# Recognizing the strand edge and helix face of an Impact N-terminal domain-containing protein

The target was an Impact N-terminal domain-containing protein from Bacillota, and the sequence used may represent a single domain of it.

Target sequence: MAVPCITSVYGHAETECTIKKSRFIVTLQEITDEKEAGRFIERLRKQYWDASHNCYAYQIGSTGMVQKYSDAGEPAGTAGRPMLETLKKKGITNTIVIVTRYFGGIKLGAGGLIRAYSHVVSLGLDAADIADYTPYDIVTVRSTYASVSLLERIALDYHIIIAGRDFSDTVLFTLHIPQSQTVTIKTILADATNGSAQYELLGMKTIPILRPKTQSDS

Its site combined a strand edge, running from Glu14 to Ile19, with a neighboring helix. That helix presented Arg115 toward one end, His119 and Leu123 in the middle, and Asp126 and Ala127 toward the other end, followed by Asp129 in a loop.

Starting sequence of the 89-residue minibinder: SFTASVKRGSIDVRIRPRKSGRLVIDVDAEDLDEEDEAMKFISKAIRKARRRRGELRSRRDFVKEFAKELAKEFEKSDGSPEFELSYSD

The two are predicted to dock like this:
């Protein structure tokens, strides 16, 4: 089942790399719209007013519906474009990257620049916290005490978060269910309780889950 | 200022923290192929060091762990295991 998911830099990250005596400062920022991107670009231009180039790229939306870049005075296609392509290759959206370059006296050529800008963005992403934003349904299930162990077993087996339990003449569970599983879990609960469980959808939220790094990469 | 240095052949990578908390990585390599190799190993090393971030109490400790992971990547490569790992204040 495909569930729309946004993978973004979580918050803010900075990394600096020197290649062929040029300094590359990589600044990554989580954004939600182009107004935020614009404010961030202006802020970094002021901060790094003396830089040779303040190149940027950003992508917004689960499908990358907004994509923009600037080579900022580097030769066309050598900076912002490879930066955007790196974000796309890594599946990163709702993120702006700004690479600030101070020229170090050694010319890199067009091929060298494309490689450098791709490398420093990739390095910055590896150094940053990355979050997956997954939609969840918030659900309550009211049932009898006889069904408590069964409901807890179902939550464990399907990795459903039990956000709360309220014990009165009945038991009220508050569950956070990934949207991709909601229909399945509702059916399972109805079957397990012979239809007696009172299921109610309260709402939806998108929860950022910080991505763990893999143990090995190719 | 604290610096960790990892060298293999003509590749020299120096890693240091800035006061701002920014990680600074200086890469010297002889040609574009060595540069690509260095950047690949740096990428792997930083991901591995970050998995241990909860255990690391300082930026210096993180830089040390990063440098150790980078040295391990150089050791695992197809090339010669001749490398140097050093620290300086």
């Amino acid at each position: 089942m495909a569930v729309p998911c946004i993978t973004s830099v979580y918050g803010h990250a900075e990394t600096e790399c020197t290649i062929k005596k040029s300094r590359f400062i990589v600044t990554l920022q989580e954004i939600t719209d182009e107004k935020e991107a614009g404010r961030f670009i202006e802020r970094l231009r002021k901060q790094y007013w003396d830089a040779s180039h303040n190149c940027y790229a950003y992508q917004i939306g689960s499908t990358g519906m907004v994509q923009k870049y600037s080579d900022a005075g580097e030769p066309a296609g050598t900076a912002g474009r490879p930066m955007l392509e790196t974000l796309k290759k890594k599946g990163i959206t709702n993120t702006i990257v700004i690479v600030t370059r101070y020229f170090g006296g050694i010319k890199l050529g067009a091929g060298g620049l494309i490689r450098a800008y791709s490398h420093v963005v990739s390095l910055g992403l590896d150094a940053a916290d990355i979050a997956d934003y997954t939609p969840y349904d918030i659900v309550t299930v009211r049932s009898t005490y006889a069904s408590v162990s069964l409901l807890e077993r179902i939550a464990l087996d399907y990795h459903i978060i039990i956000a709360g339990r309220d014990f009165s003449d009945t038991v009220l569970f508050t569950l956070h269910i990934p949207q991709s599983q909601t229909v399945t879990i509702k059916t399972i609960l109805a079957d397990a309780t012979n239809g007696s469980a009172q299921y109610e959808l309260l709402g939806m939220k998108t929860i950022p889950i910080l991505r763990p790094k893999t143990q090995s990469d190719s | 200022s604290f610096t960790a240095s990892v060298k293999r052949g003509s590749i020299d990578v120096r890693i240091r923290p800035r006061k701002s908390g920014r990680l600074v990585i200086d890469v010297d390599a002889e040609d574009l192929d060595e540069e690509d190799e260095a950047m690949k190993f740096i990428s792997k090393a930083i991901r591995k060091a970050r998995r241990r971030r909860g255990e690391l109490r300082s930026r210096r400790d993180f830089v040390k762990e990063f440098a150790k992971e980078l040295a391990k990547e150089f050791e695992k490569s197809d090339g010669s295991p001749e490398f140097e790992l050093s620290y300086s204040d």

The binder's third strand paired with the target's strand through backbone hydrogen bonds, while its first helix lay against the target's helix. A script chose the edits, and each variant was built on and compared with the best design so far, called the current lead. All structures and binding changes came from a computational model's assessment of each variant, and none was measured.

## The paired strand and the helix beside it

Once I25L was introduced, the binder was predicted to be neither tighter nor weaker. Ile25, in its third strand, had made backbone hydrogen bonds with target Glu16 and Thr18 and rested against target Leu123. Leucine preserved these contacts and also reached target Cys17. Backbone pairing needs no particular side chain, and the two hydrophobic isomers apparently served about equally well. The starting design remained the current lead.

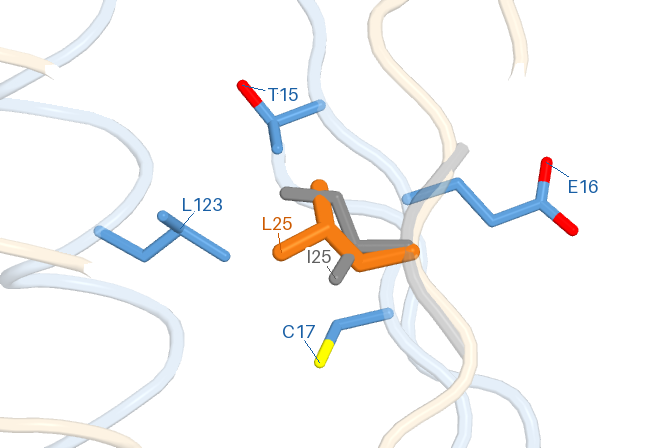
I25L is shown with the old side chain in gray, the new one in orange, and target Thr15, Glu16, Cys17 and Leu123 in blue. Only one of the repeated predictions is pictured each time, with dashes for its possible hydrogen bonds; the text follows the consensus of the predictions, so the two can differ.

For E35M, the computed verdict on binding was favorable. Glu35, in the binder's first helix, had lain against target Ile19 without forming a salt bridge to the target. Methionine touched both Ile19 and His119, spanning the target's strand and helix. Nearby, binder Ala29 gained a backbone hydrogen bond to target Lys20, binder Leu32 met target Gly112, and binder Asp33 formed a salt bridge with target Arg115. A flexible nonpolar chain probably suited the surface of Ile19 better than a carboxylate, which is costly to shield from water. This variant became the current lead.

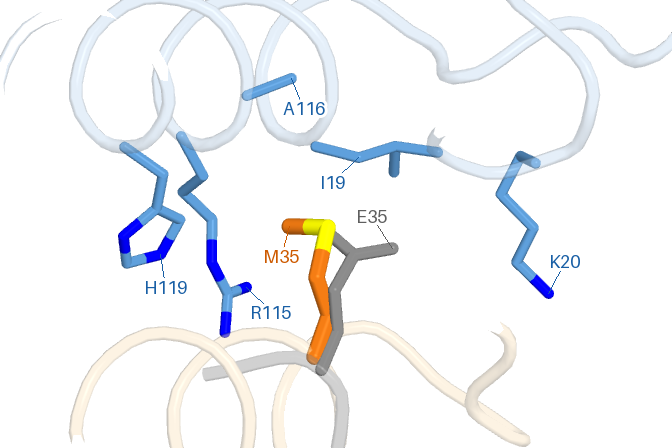
E35M is shown with target Ile19, Lys20, Arg115, Ala116 and His119.

The bottom line on I42F was far poorer predicted binding. Ile42, farther along the binder's helix, had leaned on target Leu123, and phenylalanine did the same. However, binder Met39 lost contact with target Cys17, and binder Arg47 no longer nestled against target Asp126. The larger, rigid ring may have disturbed the fit between the helices, and Ile42 was retained.

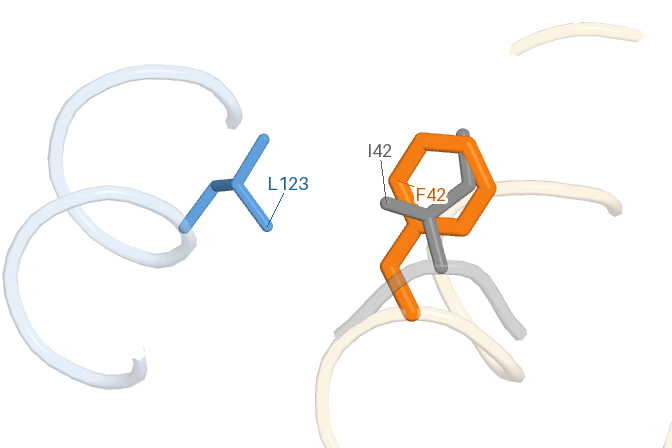
I42F is shown beside target Leu123.

L32D seemed to leave the modelled affinity intact. Leu32, near the start of the binder's helix, had touched target Gly112 and Arg115 and made a backbone hydrogen bond to the latter. Aspartate stayed against Arg115 and formed a salt bridge with it, but binder Asp33 lost its own bridge to that residue, and binder Ala29 lost its bond to target Lys20. The new charge pair plausibly just offset the losses, and the edit was not carried forward.

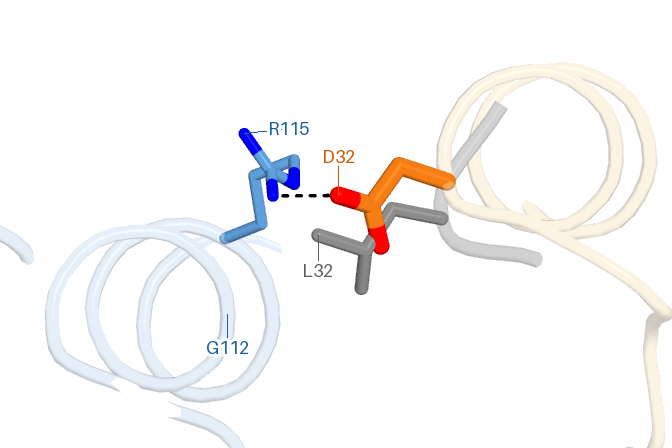
L32D is shown with target Gly112 and Arg115.

With R22L+L32A in place, the binder was predicted to become weaker. Arg22, in its third strand, had formed salt bridges with target Glu14 and Glu16 and a hydrogen bond to target Tyr48, despite lying near the like charge of target Arg23. Leucine offered instead a backbone bond to Glu14 and contact with target Ala127. In the binder's helix, Ala32 left target Gly112 and only grazed Arg115. Binder Arg18 and Ser20 picked up polar contacts with Glu14, apparently without making up the difference. Either edit could have been responsible, and neither was kept.

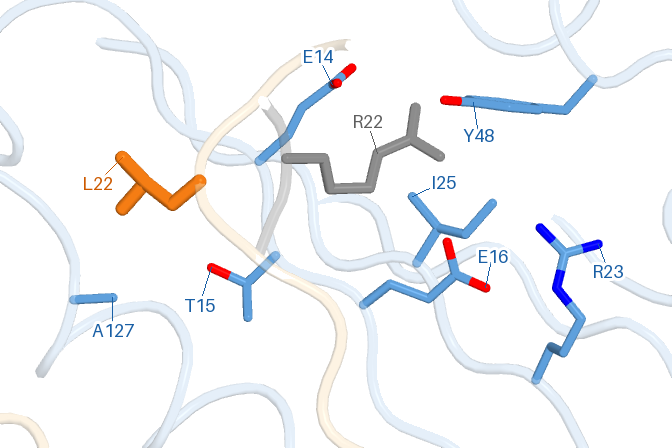
R22L is shown with target Glu14, Thr15, Glu16, Arg23, Ile25, Tyr48 and Ala127.

## The helix face and its acidic end

On M39L, the predicted binding verdict was strongly unfavorable. Met39 had extended from the binder's helix to target Cys17, His119 and Leu123, at the center of the site. Leucine retained His119 but exchanged the others for target Ile19. Both side chains are hydrophobic, so shape was the likelier cause: the slender methionine could presumably reach where the shorter, branched leucine could not. The current lead kept Met39.

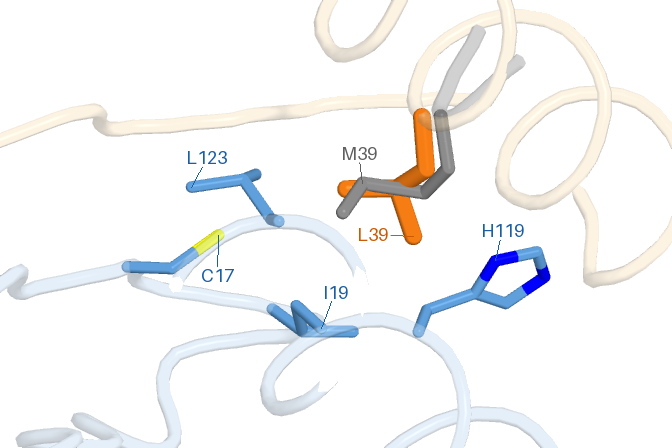
M39L is shown with target Cys17, Ile19, His119 and Leu123.

The upshot of S43T was much poorer computed binding. Ser43, midway along the binder's helix, had donated a hydrogen bond to target Asp126, whereas threonine made only marginal contact there. Threonine also carries a hydroxyl, but its added methyl restricts the orientations available in a helix and may have turned that group away. The edit was discarded.

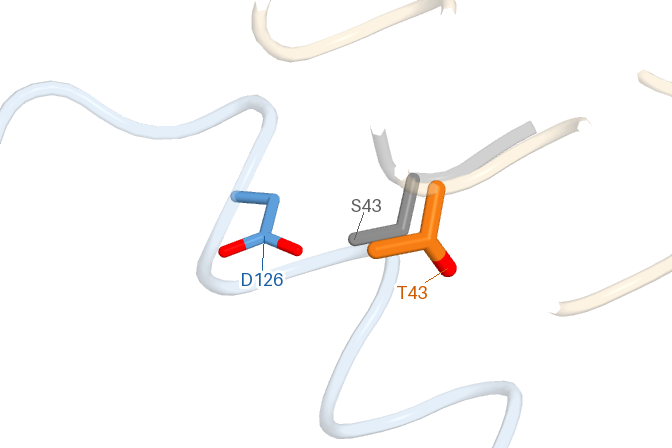
S43T is shown beside target Asp126.

L23N+R53D appeared to diminish the predicted affinity. Binder Leu23 had paired its backbone with target Glu16, and asparagine at this strand position scarcely met that residue. At the far end of the binder's helix, Arg53 had formed a salt bridge with target Asp129, while aspartate found no lasting partner. Binder Arg22 also lost its hydrogen bond to target Tyr48. Asparagine is a poor strand former and aspartate is ill matched to an acidic patch, so both may have contributed. The pair was dropped.

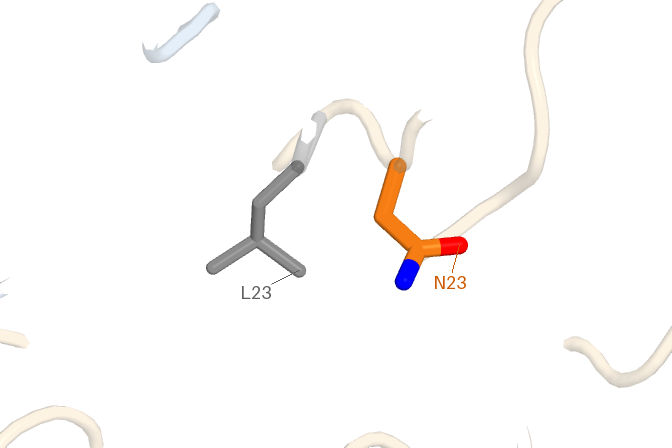
L23N is shown with no target residue near enough to be drawn.

Once R47A+R53K was introduced, the model indicated a weaker binder. Arg47, in the binder's helix, had formed a salt bridge with target Asp126 while sitting close to the positive charge of target Lys90. Alanine removed the attraction along with the possible repulsion. Binder Lys53 preserved the charge of Arg53 but hardly reached target Asp129. Weaker pairing with these aspartates was a reasonable explanation, although the edits could not be weighed separately. Both arginines stayed.

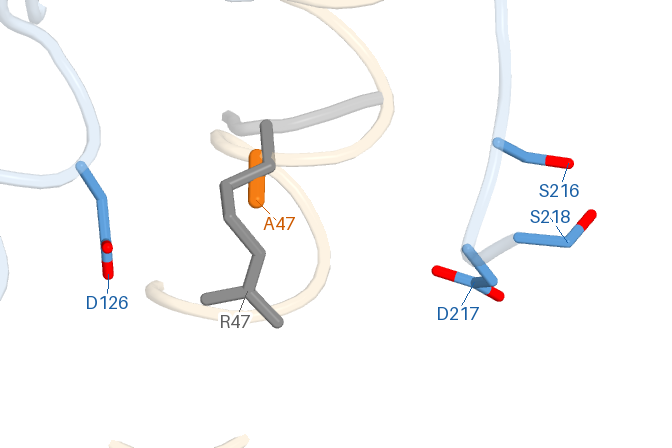
R47A is shown with target Asp126, Ser216, Asp217 and Ser218.

## The rim of the helix contact and the adjoining loop

For L32E+M35N, the modelled verdict on binding was unfavorable. Early in the binder's helix, Glu32 made a salt bridge with target Arg115 but gave up leucine's contact with target Gly112. Asn35 merely brushed target Ile19 and His119, which methionine had covered. Since an acidic residue at position 32 had been tolerated in L32D, the short, polar Asn35 was the likelier cause, though it was never tried alone. The current lead was unchanged.

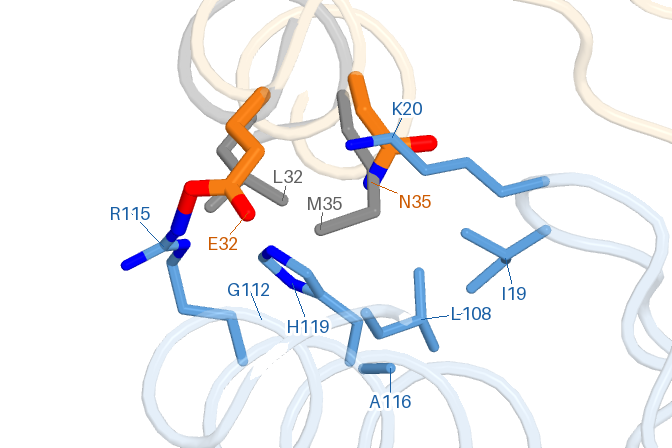
L32E+M35N is shown with target Ile19, Lys20, Leu108, Gly112, Arg115, Ala116 and His119.

The bottom line on S43R was that predicted binding was essentially unaffected. At this binder helix position, arginine replaced serine's hydrogen bond to target Asp126 with a salt bridge and lay along target Ser122 and Leu123. It also approached the like charge of target Lys90, which may have cancelled any gain. Taken with S43T, this suggested that engaging Asp126 mattered more than being small. Ser43 remained in the current lead.

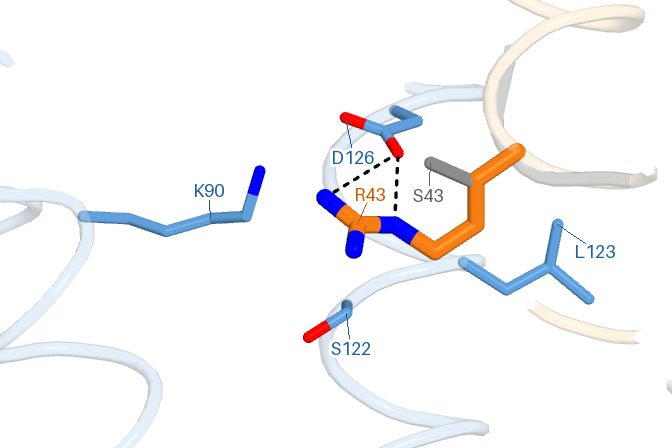
S43R is shown with target Lys90, Ser122, Leu123 and Asp126.

A29P+R52L seemed to preserve the computed affinity. In the loop between the binder's strand and helix, proline kept alanine's backbone hydrogen bond to target Lys20 and added contact with target Ile19 and Lys20. Binder Met35 also reached target Ala116. Position 52, in the binder's helix, had no persistent target contact as either arginine or leucine. The contacts did not explain why the extra packing brought no benefit, and neither edit was adopted.

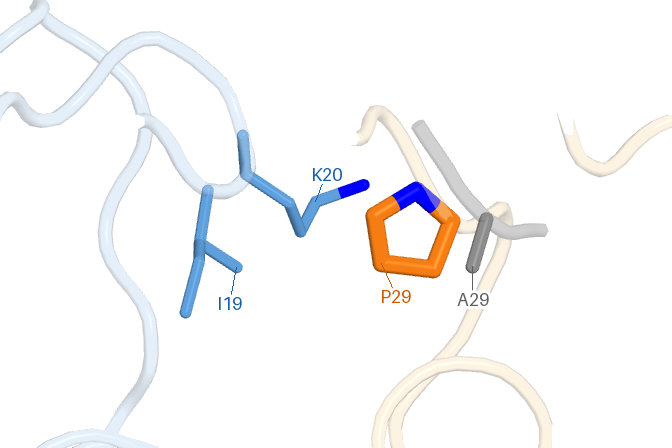
A29P is shown with target Ile19 and Lys20.

After L32V+D36W, the binder was expected to be far weaker. Both edits lay early in its helix. Val32 lost leucine's hold on target Gly112 and Arg115 and only skimmed target Lys20. Asp36 had made a salt bridge with Arg115 and a hydrogen bond to target His119, whereas tryptophan lay across these residues and target Ala116 with neither bond. Binder Asp33 also lost its bridge to Arg115, and binder Met39 left target Leu123. Bulk may have been a poor substitute for polar pairing, but the valine could have shared the blame. The variant was set aside.

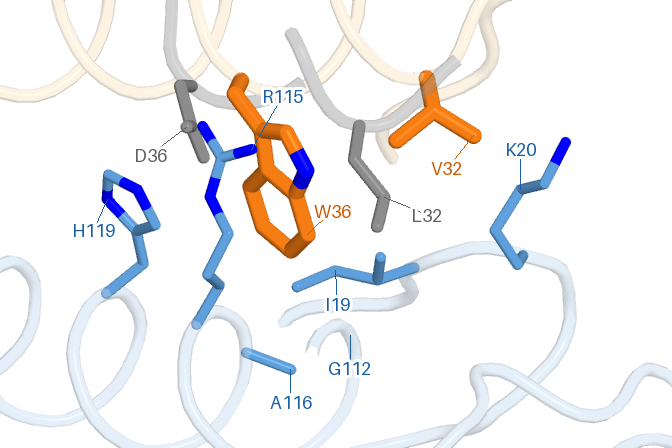
L32V+D36W is shown with target Ile19, Lys20, Gly112, Arg115, Ala116 and His119.

## The inner and outer faces of the strand

On V27Y+M39Q, the computed binding verdict was heavily unfavorable. In the binder's strand, Tyr27 retained valine's backbone pairing with target Thr18, reached target Cys17 and Leu123, and hydrogen-bonded to target His119. Those added partners had been the contacts of binder Met39, and glutamine in its place kept only His119, to which it also hydrogen-bonded. Tyrosine thus seemed to take over methionine's territory, perhaps leaving the center too crowded or too polar. The separate effects were unresolved, and neither edit was retained.

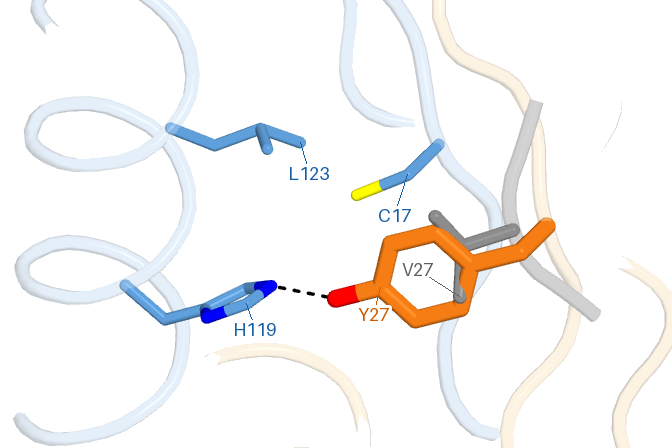
V27Y is shown with target Cys17, His119 and Leu123, with the old binder superimposed on the new pose.

The net result of I25V+A29F was improved predicted binding. In the binder's strand, the smaller Val25 maintained isoleucine's backbone bonds with target Glu16 and Thr18 and its contact with target Leu123. In the loop, Phe29 kept the backbone bond to target Lys20 and settled against both that residue and target Ile19. Binder Met35 gained target Ala116 and binder Arg50 bonded to the backbone of target Asp126, while binder Ile46 left Leu123. The ring may have usefully covered nonpolar surface, but proline had touched the same residues in a neutral variant, and neither edit was tested alone. Both passed into the current lead.

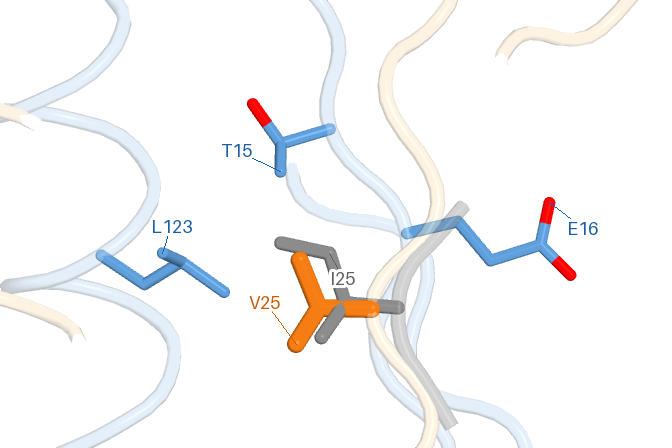
I25V is shown with target Thr15, Glu16 and Leu123.

D26E appeared to leave the predicted affinity about where it was. Asp26, in the binder's strand, had touched target Thr18 and formed a hydrogen bond with it. The longer glutamate kept the contact without the bond, suggesting that this side-chain bond contributed little. The current lead kept Asp26.

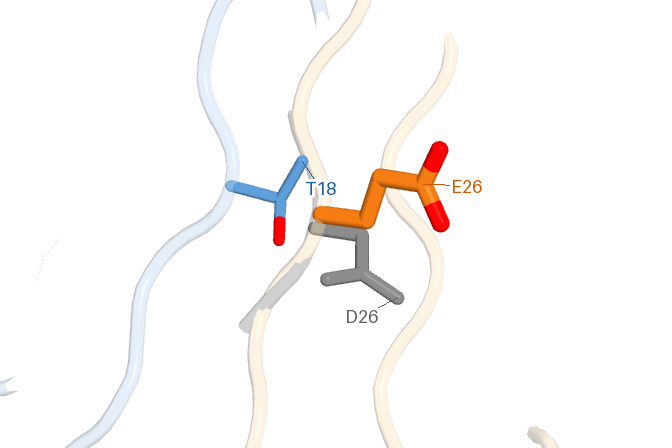
D26E is shown beside target Thr18.

## The interface as a whole

The best design overall carried I25V+A29F+E35M and was predicted to bind far better than the starting design.

Final sequence: SFTASVKRGSIDVRIRPRKSGRLVVDVDFEDLDEMDEAMKFISKAIRKARRRRGELRSRRDFVKEFAKELAKEFEKSDGSPEFELSYSD

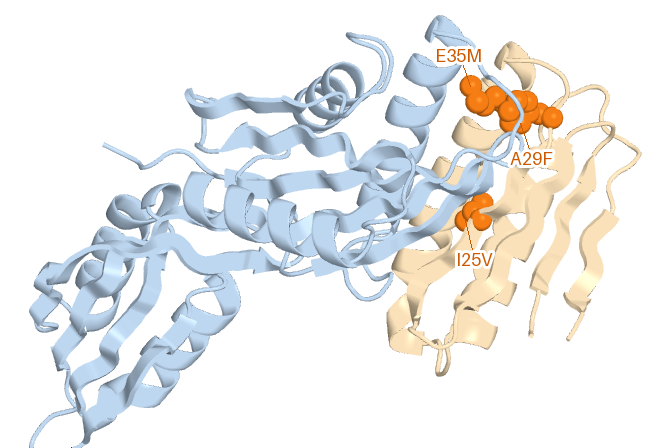
The whole final complex is shown with the target in pale blue, the binder in pale orange, and the side chains changed by I25V+A29F+E35M as orange spheres.

The predictions favored a binder whose strand positions 23, 25 and 27 paired with the backbone of target Glu16 and Thr18, beside a closely fitted nonpolar center. Methionines at binder positions 35 and 39 suited the surface formed by target Ile19, His119 and Leu123. Position 25 accepted aliphatic side chains, and the design did best with valine there alongside phenylalanine at 29.

Around that center, the favored designs kept complementary polar groups: binder Arg22 for target Glu14 and Glu16, binder Asp33 and Asp36 for target Arg115, and serine or arginine at binder position 43 for target Asp126. They also retained the arginines late in the binder's helix, facing the target's acidic patch, although the support for most of these charges came only from contacts or combined edits. The predictions argued most directly against leucine at 39, phenylalanine at 42 and threonine at 43, each of which preserved the general chemistry of a binder side chain while changing its shape.